# Reading a nanobody interface on a RelE/ParE family toxin

The target was a type II toxin-antitoxin system RelE/ParE family toxin from Segatella copri: MEIKITWSTLAKQQLKDIGQYVADNFGERTANKSLERIVKKVNSLYVFPESGSFDKKYSTDSYTVRHLTIHPNVVYYIQFANQITIMAVAHEKQSPQTVSSMITRFIEHHTK

The starting binder was a nanobody (VHH) of 124 residues: QVQLQESGGGLVQPGSSLRLSCAASGFTSDIESLHWVRQAPGKGPEWVSSILSLGFYTNYATSVKGRFSISRDNPSKTLYLQMNSLRPEDSAVYYCAARVGSGSGGGDDDYDYRGQGTQVTVSS

In silico complex, binder last:
């Protein structure tokens, strides 16, 4: 069974915002490299879908929530069977409350 | 494996438009980004534009920003470069290039795959 990865609307926008910030402050080529590193790490999930750190707080018997760290960013993803959704790409210094809100809003809108 | 084939180049007058295409085969989920790079005679390679493999982030060299537009069609696995308001200094061989996941080289000028190129000549 092949792993399939999709990106939430929030995660796509967060990646674009990271790209814009890095481009504005460090140049376009640095922005490309920064985003390529994030995409590369996410693409490793096609081979190693459970390689992220387990987030017991948000996981259930039906799905797992994990995160990957690509300093200074953290990627949060949910796995249901062979389907992975990238829920958010946050900064490592974002508050736990902000991160929790993003994850729980996604889960509430896409699961029962 | 990824294979890249450019088309759409030609001889045009200044101010004209061209659309370059790059057909990709062997395209997989571990491609991180796609790029257009150009090389004029007697010069080194010059980065032109990039798009993430997912399609939702694009970036451009200052010399072409506002005139060129990169896009891709995921169903056909085709990369495009729309070039508007062409100038003589845009004359070059245009290559599409890819960086792929683990095992790939680094750096802005170091790509894992590159096509054979298509010639664009802007001459009055």
């Amino acid at each position: 069974m092949e792993i399939k990865i999709t990106w939430s609307t929030l995660a796509k926008q967060q990646l674009k915002d990271i790209g814009q910030y890095v481009a504005d402050n460090f140049g376009e080529r640095t922005a490309n490299k920064s985003l390529e590193r994030i995409v590369k790490k996410v693409n490793s999930l096609y081979v190693f879908p459970e390689s992220g750190s387990f987030d017991k707080k948000y996981s259930t018997d039906s799905y797992t929530v994990r995160h990957l760290t690509i300093h200074p960013n953290v990627v949060y993803y949910i796995q249901f069977a062979n389907q992975i959704t990238i829920m958010a790409v946050a900064h490592e210094k974002q508050s736990p409350q902000t991160v929790s809100s993003m994850i729980t809003r996604f889960i509430e809108h896409h699961t029962k | 494996q990824v294979q890249l084939q450019e088309s759409g180049g030609g001889l045009v007058q200044p101010g004209s438009s061209l659309r370059l295409s790059c057909a990709a085969s062997g395209f997989t989920s571990d491609i991180e980004s796609l790029h257009w790079v150009r090389q004029a005679p007697g010069k080194g390679p010059e980065w032109v534009s990039s798009i993430l493999s997912l399609g939702f982030y694009t970036n451009y060299a200052t010399s072409v920003k506002g005139r060129f537009s990169i896009s891709r069609d995921n169903p056909s696995k085709t990369l495009y470069l729309q070039m508007n308001s062409l100038r003589p200094e845009d004359s070059a061989v245009y290559y599409c290039a890819a960086r792929v996941g683990s095992g790939s080289g680094g750096g802005d000028d170091d790509y894992d795959y590159r096509g054979q190129g298509t010639q664009v000549t802007v001459s009055s």

The site was mostly helical. Target Leu15, Leu35 and Val39, with Trp7 from a strand, offered nonpolar surface, while Lys12, Lys16, Glu28, Arg29, Asn32, Lys33, Glu36 and Lys40 offered polar or charged partners. The nanobody met this site mainly through its three binding loops, CDR1, CDR2 and CDR3.

All structures and outcomes here were predicted computationally, and none was checked by experiment. Numbering runs sequentially along each chain, without an antibody scheme. Every edit was made in the binder, and "the parent sequence" means the best design up to that point.

## 1. Glu32→Trp and Ser53→Val

With Glu32→Trp and Ser53→Val, the binder was predicted to grip the target worse. In CDR1, Glu32 had rested against target Lys40, near the like charge of target Glu36, while Ser53 in CDR2 had grazed target Val39. The variant had no reliable pose to explain the loss, and the parent sequence stayed.

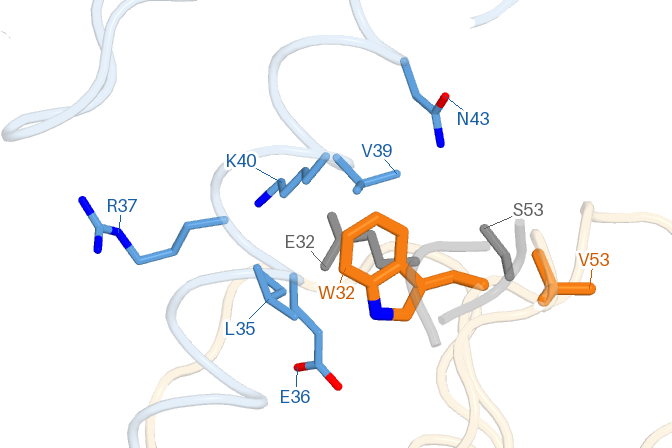
Glu32→Trp and Ser53→Val near target Glu36, Val39 and Lys40, with old side chains gray, new ones orange and target residues blue. Throughout, dashed lines are the polar contacts of just the one model drawn; the text goes by what most predictions agree on, which may be fewer bonds.

## 2. Arg99→Tyr

Setting Arg99→Tyr against the parent sequence gave the predicted binding advantage to the parent. This CDR3 arginine had formed a salt bridge, a pairing of opposite charges, with target Glu36. The variant could not be placed confidently, but losing the positive charge was a plausible cause.

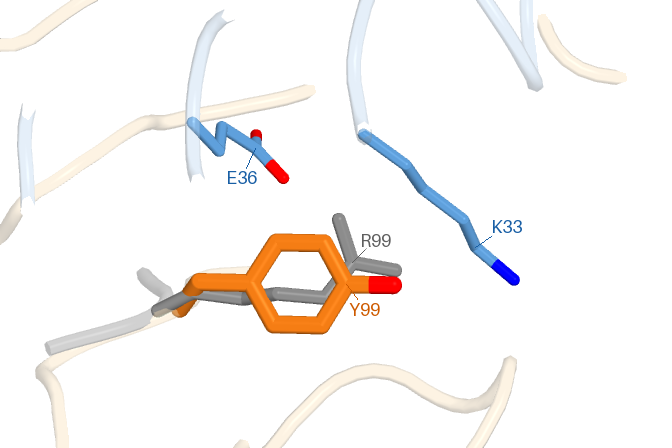
Arg99→Tyr beside target Lys33 and Glu36.

## 3. Phe56→Ile

The Phe56→Ile variant was expected to bind less avidly than the parent sequence and was dropped. Phe56 in CDR2 had lain against target Trp7, Lys12, Leu15 and Lys16. No dependable pose emerged, though isoleucine may have covered that broad patch less well than an aromatic ring.

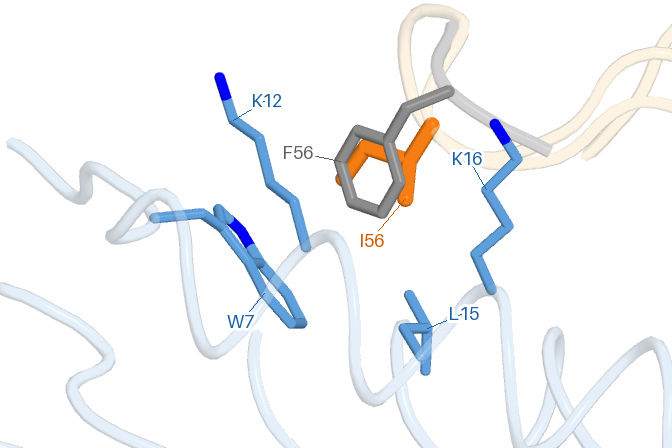
Phe56→Ile among target Trp7, Lys12, Leu15 and Lys16.

## 4. Asp108→Tyr

The Asp108→Tyr edit was roughly neutral for predicted affinity and was not kept. Asp108 in CDR3 had touched target Arg29 and formed a salt bridge with target Lys33. Tyrosine found no lasting partner, while binder Arg99 gained packing against target Glu36. The lost bridge apparently mattered little, as is common for charges exposed to water.

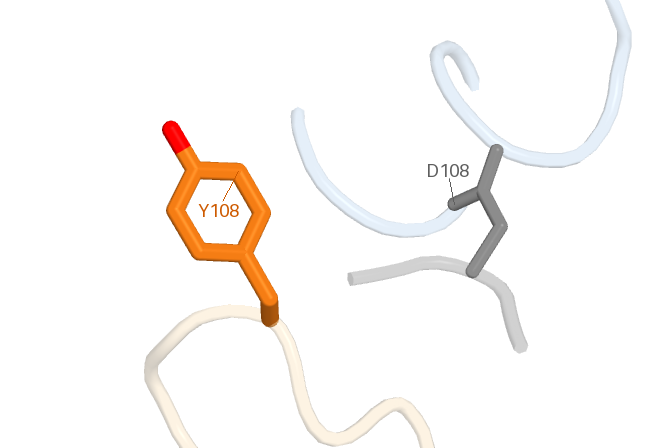
Asp108→Tyr, with the old binder laid onto the new pose and no target residue close enough to draw.

## 5. Leu52→Val and Gly107→Tyr

In this binder, Leu52→Val with Gly107→Tyr sharply reduced predicted binding, and both were dropped. Leu52 in CDR2 had packed against target Leu35 and Glu36, and Gly107 in CDR3 had brushed target Lys33. Shortening the leucine or crowding the loop could each have hurt, but there was no trustworthy pose to inspect.

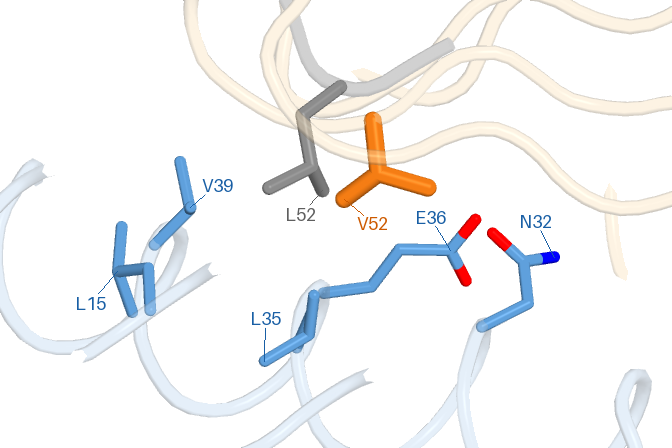
Leu52→Val near target Leu15, Leu35, Glu36 and Val39.

## 6. Ser33→Asn and Asp109→Tyr

Computed against the parent sequence, Ser33→Asn with Asp109→Tyr came out negative for binding. Ser33 in CDR1 had hydrogen-bonded to target Glu36, whereas Asp109 in CDR3 had scarcely reached target Arg29. The variant's placement was uncertain, neither edit could be singled out, and neither was kept.

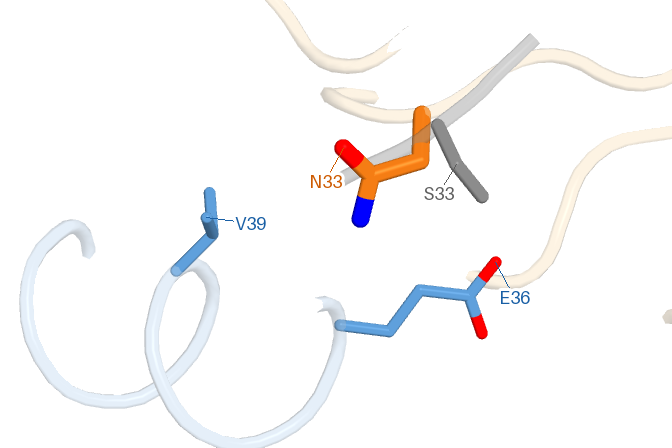
Ser33→Asn beside target Glu36 and Val39.

## 7. Asn59→His

With Asn59→His, the modelled grip on the target weakened, so asparagine stayed. This CDR2 residue had hydrogen-bonded to target Asn32 and to the backbone of target Glu28. A bulkier ring might not reproduce the amide's bonding geometry, although no confident structure was available to show this.

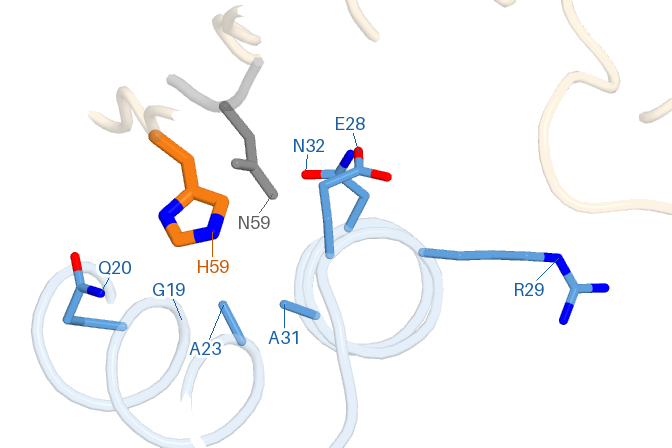
Asn59→His near target Glu28, Ala31 and Asn32.

## 8. Asp108→Gly

Asp108→Gly about tied with the parent sequence in predicted binding and was not adopted. Glycine gave up the salt bridge to target Lys33 and only skimmed target Arg29. Since both a large ring and no side chain were tolerated, this position probably contributed little.

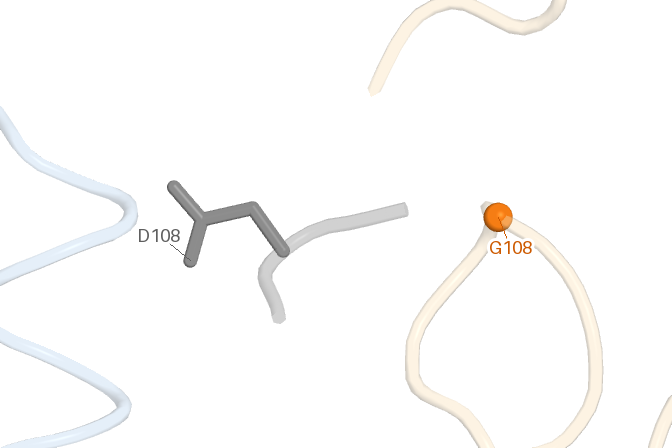
Asp108→Gly, with the old binder laid onto the new pose and no target residue within drawing range.

## 9. Ser102→Trp and Asp108→Ala

The variant carrying Ser102→Trp and Asp108→Ala was expected to bind far less avidly and was discarded. In CDR3, Ser102 had lightly touched target Lys40, and Asp108 had paired with target Lys33. The tolerance at position 108 hinted that tryptophan's bulk was the trouble, but that edit was not isolated and the pose was unresolved.

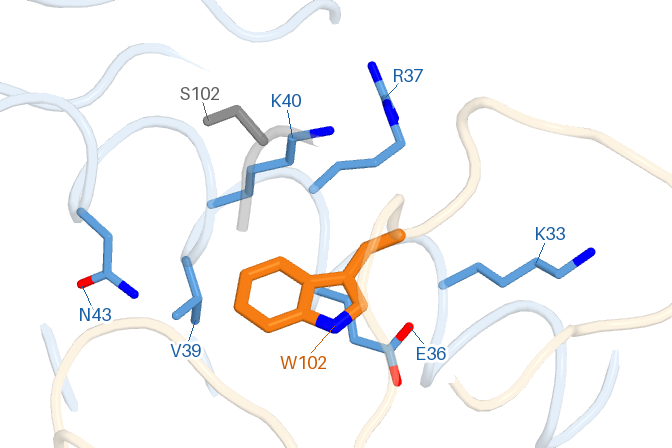
Ser102→Trp, laid onto the earlier design's pose, near target Lys33, Glu36 and Lys40.

## 10. Phe56→Trp and Gly101→Ser

Together, Phe56→Trp and Gly101→Ser enhanced predicted affinity, and this variant became the parent sequence. Trp56 kept phenylalanine's partners, target Trp7, Lys12, Leu15 and Lys16. In CDR3, Ser101 made a backbone hydrogen bond to target Lys40, which glycine had only brushed.

Elsewhere, binder Arg99 gained packing against target Glu36, while binder Tyr57 and Asn59 lost packing against target Gly19 and Glu28, respectively. The broader ring, the new hydrogen bond or both could have supplied the gain.

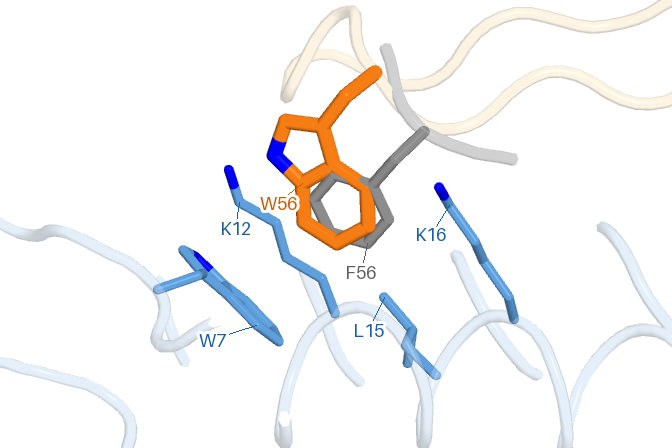
Phe56→Trp among target Trp7, Lys12, Leu15 and Lys16.

## 11. Leu54→Ile

In this binder, Leu54→Ile greatly boosted predicted binding and was carried forward. Leu54 in CDR2 had contacted target Trp7 and Val39. Isoleucine held on to Val39, and binder Tyr57 regained target Gly19. These small shifts did not explain so large a gain, though branching closer to the backbone may have seated the loop better.

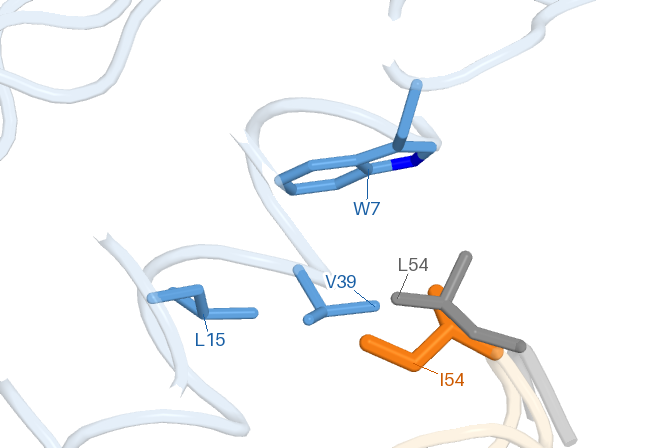
Leu54→Ile beside target Trp7, Leu15 and Val39.

## 12. Ile54→Glu

The computed effect of Ile54→Glu on binding was strongly negative, so isoleucine stayed. Glutamate lost the packing against target Val39 and only grazed target Trp7 and Asn43, while binder Tyr57 again lost target Gly19. A carboxylate is costly to withdraw from water, and this largely nonpolar patch probably offered little in return.

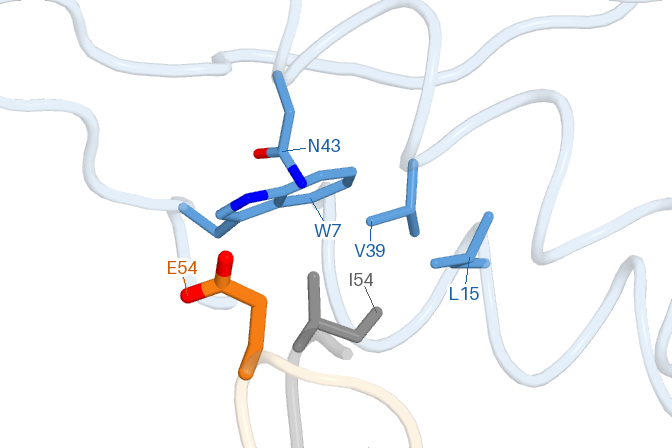
Ile54→Glu near target Trp7, Val39 and Asn43.

## 13. Tyr57→His

With Tyr57→His, the binder was predicted to hold the target far less well, and the edit was dropped. Tyr57 in CDR2 had lain against target Lys16, Gly19 and Leu35, and histidine exchanged Gly19 for target Leu15. Binder Leu52 and Asp110 also lost packing against target Glu36 and Arg29, respectively. Glycine leaves a shallow hollow on a helix, which the larger tyrosine may have filled better.

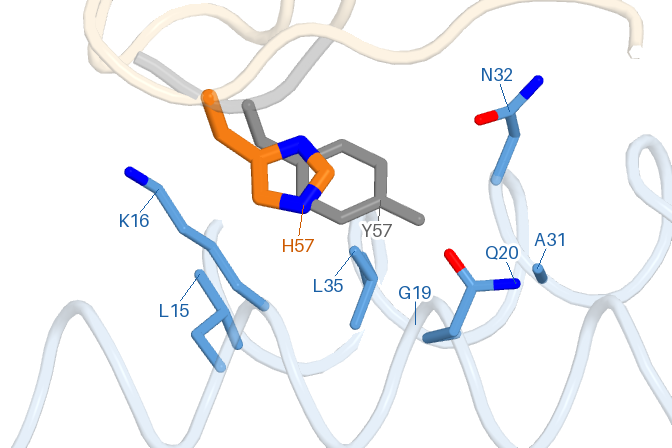
Tyr57→His among target Leu15, Lys16, Gly19 and Leu35.

## 14. Leu52→Asp

Between Leu52→Asp and the parent sequence, predicted binding favored the parent by a wide margin. Leucine had nestled against target Leu35 and Glu36. The variant had no reliable pose, but aspartate would presumably have removed nonpolar contact and put one negative charge beside another.

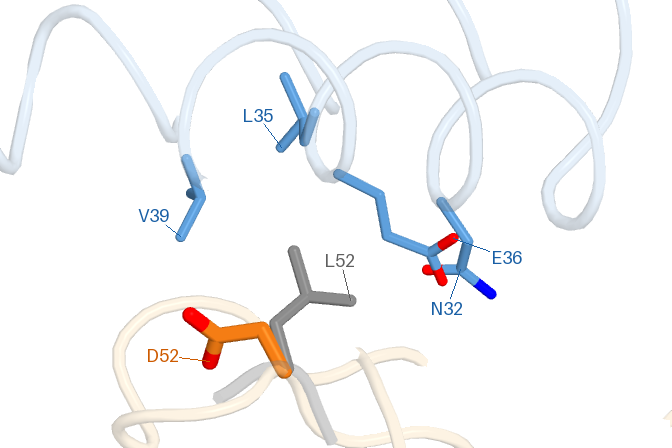
Leu52→Asp, laid onto the earlier design's pose, near target Asn32, Leu35 and Glu36.

## 15. Asn59→His and Asp110→Trp

The variant with Asn59→His and Asp110→Trp was expected to bind much less avidly and was set aside. His59 lost the hydrogen bond to target Asn32 and made only glancing contacts. In CDR3, Trp110 still touched target Arg29 and Lys33 but lacked aspartate's salt bridges to them. Binder Leu52 and Tyr57 lost some packing too. Asn59→His alone had been unfavorable in an earlier parent, so the share due to Asp110→Trp remained unclear.

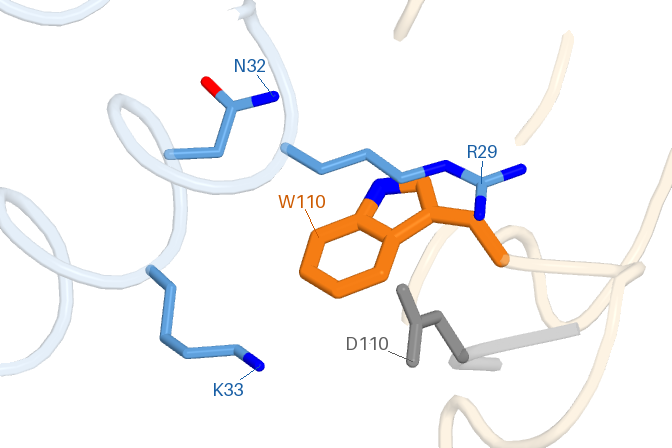
Asp110→Trp beside target Arg29, Asn32 and Lys33.

## 16. Glu32→Ile

The Glu32→Ile edit raised predicted affinity and entered the parent sequence. Glutamate had formed a salt bridge with target Lys40 but sat near the negative target Glu36. Isoleucine packed against both, and against target Val39. Added nonpolar contact and relief of repulsion probably outweighed the lost bridge.

Farther away, target Glu28 gained a hydrogen bond from binder Asn59 and a salt bridge from binder Lys65. Target Arg29 exchanged binder Asp110 for binder Trp47, and binder Leu52 lost contact with target Glu36.

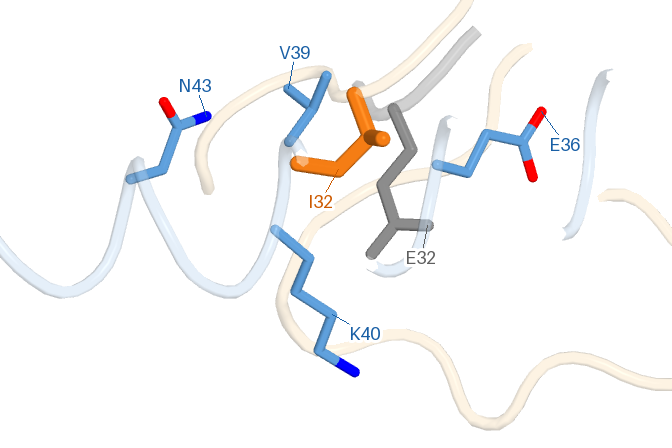
Glu32→Ile near target Glu36, Val39 and Lys40.

## 17. Gly106→Ala

In this binder, Gly106→Ala left predicted binding about the same and was not kept. Gly106 in CDR3 had made a backbone hydrogen bond to target Lys33. Alanine hardly touched that lysine, but binder Gly105 took over the bond, suggesting that the flexible loop could compensate.

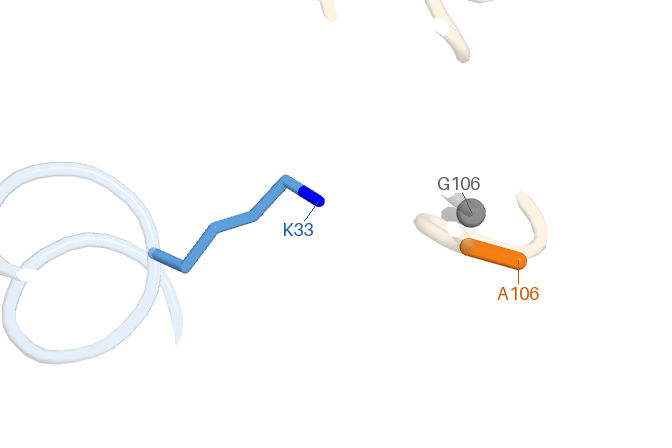
Gly106→Ala beside target Lys33.

## 18. Ser33→Asp and Tyr57→Arg

Computed against the parent sequence, Ser33→Asp with Tyr57→Arg was strongly negative for binding, and both were dropped. Aspartate replaced a hydrogen-bond partner of target Glu36 with a like charge. Arginine put a positive charge where tyrosine had met target Lys16, Gly19 and Leu35. Either could have caused repulsion, but the variant could not be placed with confidence.

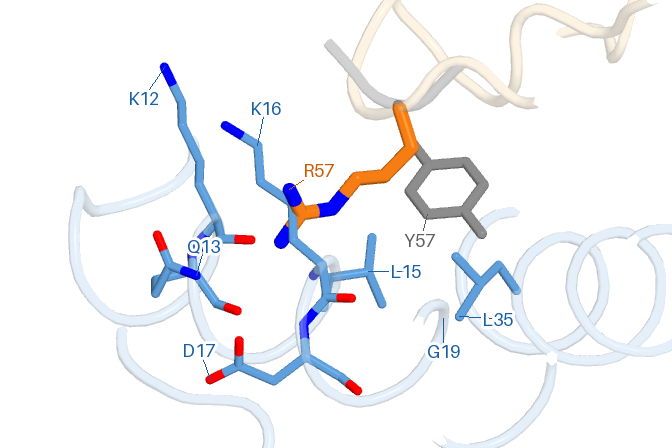
Tyr57→Arg, laid onto the earlier design's pose, near target Lys16, Gly19 and Leu35.

## 19. Leu52→Phe and Ser102→Ala

With Leu52→Phe and Ser102→Ala, the modelled grip was far weaker, and the parent sequence stayed. Leu52 had rested on target Leu35, and phenylalanine also reached target Asn32 and Glu36. Binder His35 gained a hydrogen bond to target Glu36, but binder Asn59 lost its bonds and packing to target Glu28. Binder position 102 had no steady contact before or after. The larger ring may have displaced CDR2, although the edits were not separated.

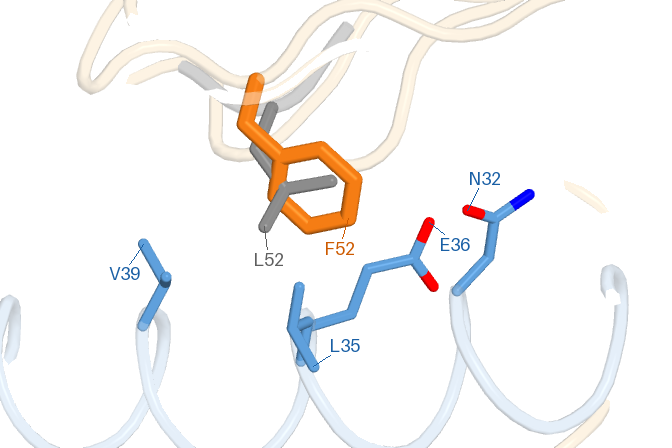
Leu52→Phe among target Asn32, Leu35, Glu36 and Val39.

## The best design and what the target wants

Variant 16 ranked best overall: QVQLQESGGGLVQPGSSLRLSCAASGFTSDIISLHWVRQAPGKGPEWVSSILSIGWYTNYATSVKGRFSISRDNPSKTLYLQMNSLRPEDSAVYYCAARVSSGSGGGDDDYDYRGQGTQVTVSS

It carried Glu32→Ile, Leu54→Ile, Phe56→Trp and Gly101→Ser. Its predicted binding was far better than that of the starting design, and its interface was modelled confidently.

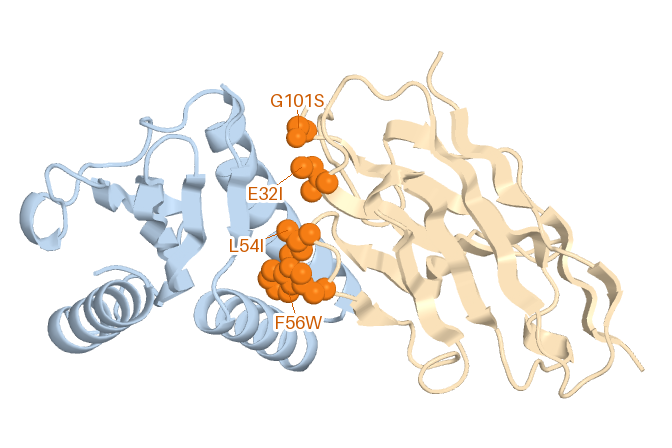
The whole final complex, with the target pale blue, the binder pale orange and side chains that differ from the start as orange spheres.

The predictions favored a closely fitted nonpolar surface on CDR2. In the final model, binder Leu52 met target Leu35, and binder Ile54 met target Trp7 and Val39. Large aromatics suited binder position 56, over target Trp7, Lys12, Leu15 and Lys16, and position 57, over target Lys16, Gly19 and Leu35. In CDR1, isoleucine at position 32 extended this surface across target Val39.

Around it, the favored design kept matched polar partners: binder Ser33 and Arg99 for target Glu36, binder Ser50 and Asn59 for target Asn32, and binder Asn59 and Lys65 for target Glu28. Binder positions 106 and 108 tolerated the single edits tried, so a visible contact was not always an important one.

The predictions argued against negative charge at binder positions 32, 52 and 54, smaller side chains at 56 and 57, and giving up the amide at 59 or the positive charge at 99. Every variant that replaced Leu52 fared far worse, though two carried a second edit. Overall, the predictions favored side chains matched to the local shape and charge over added bulk alone.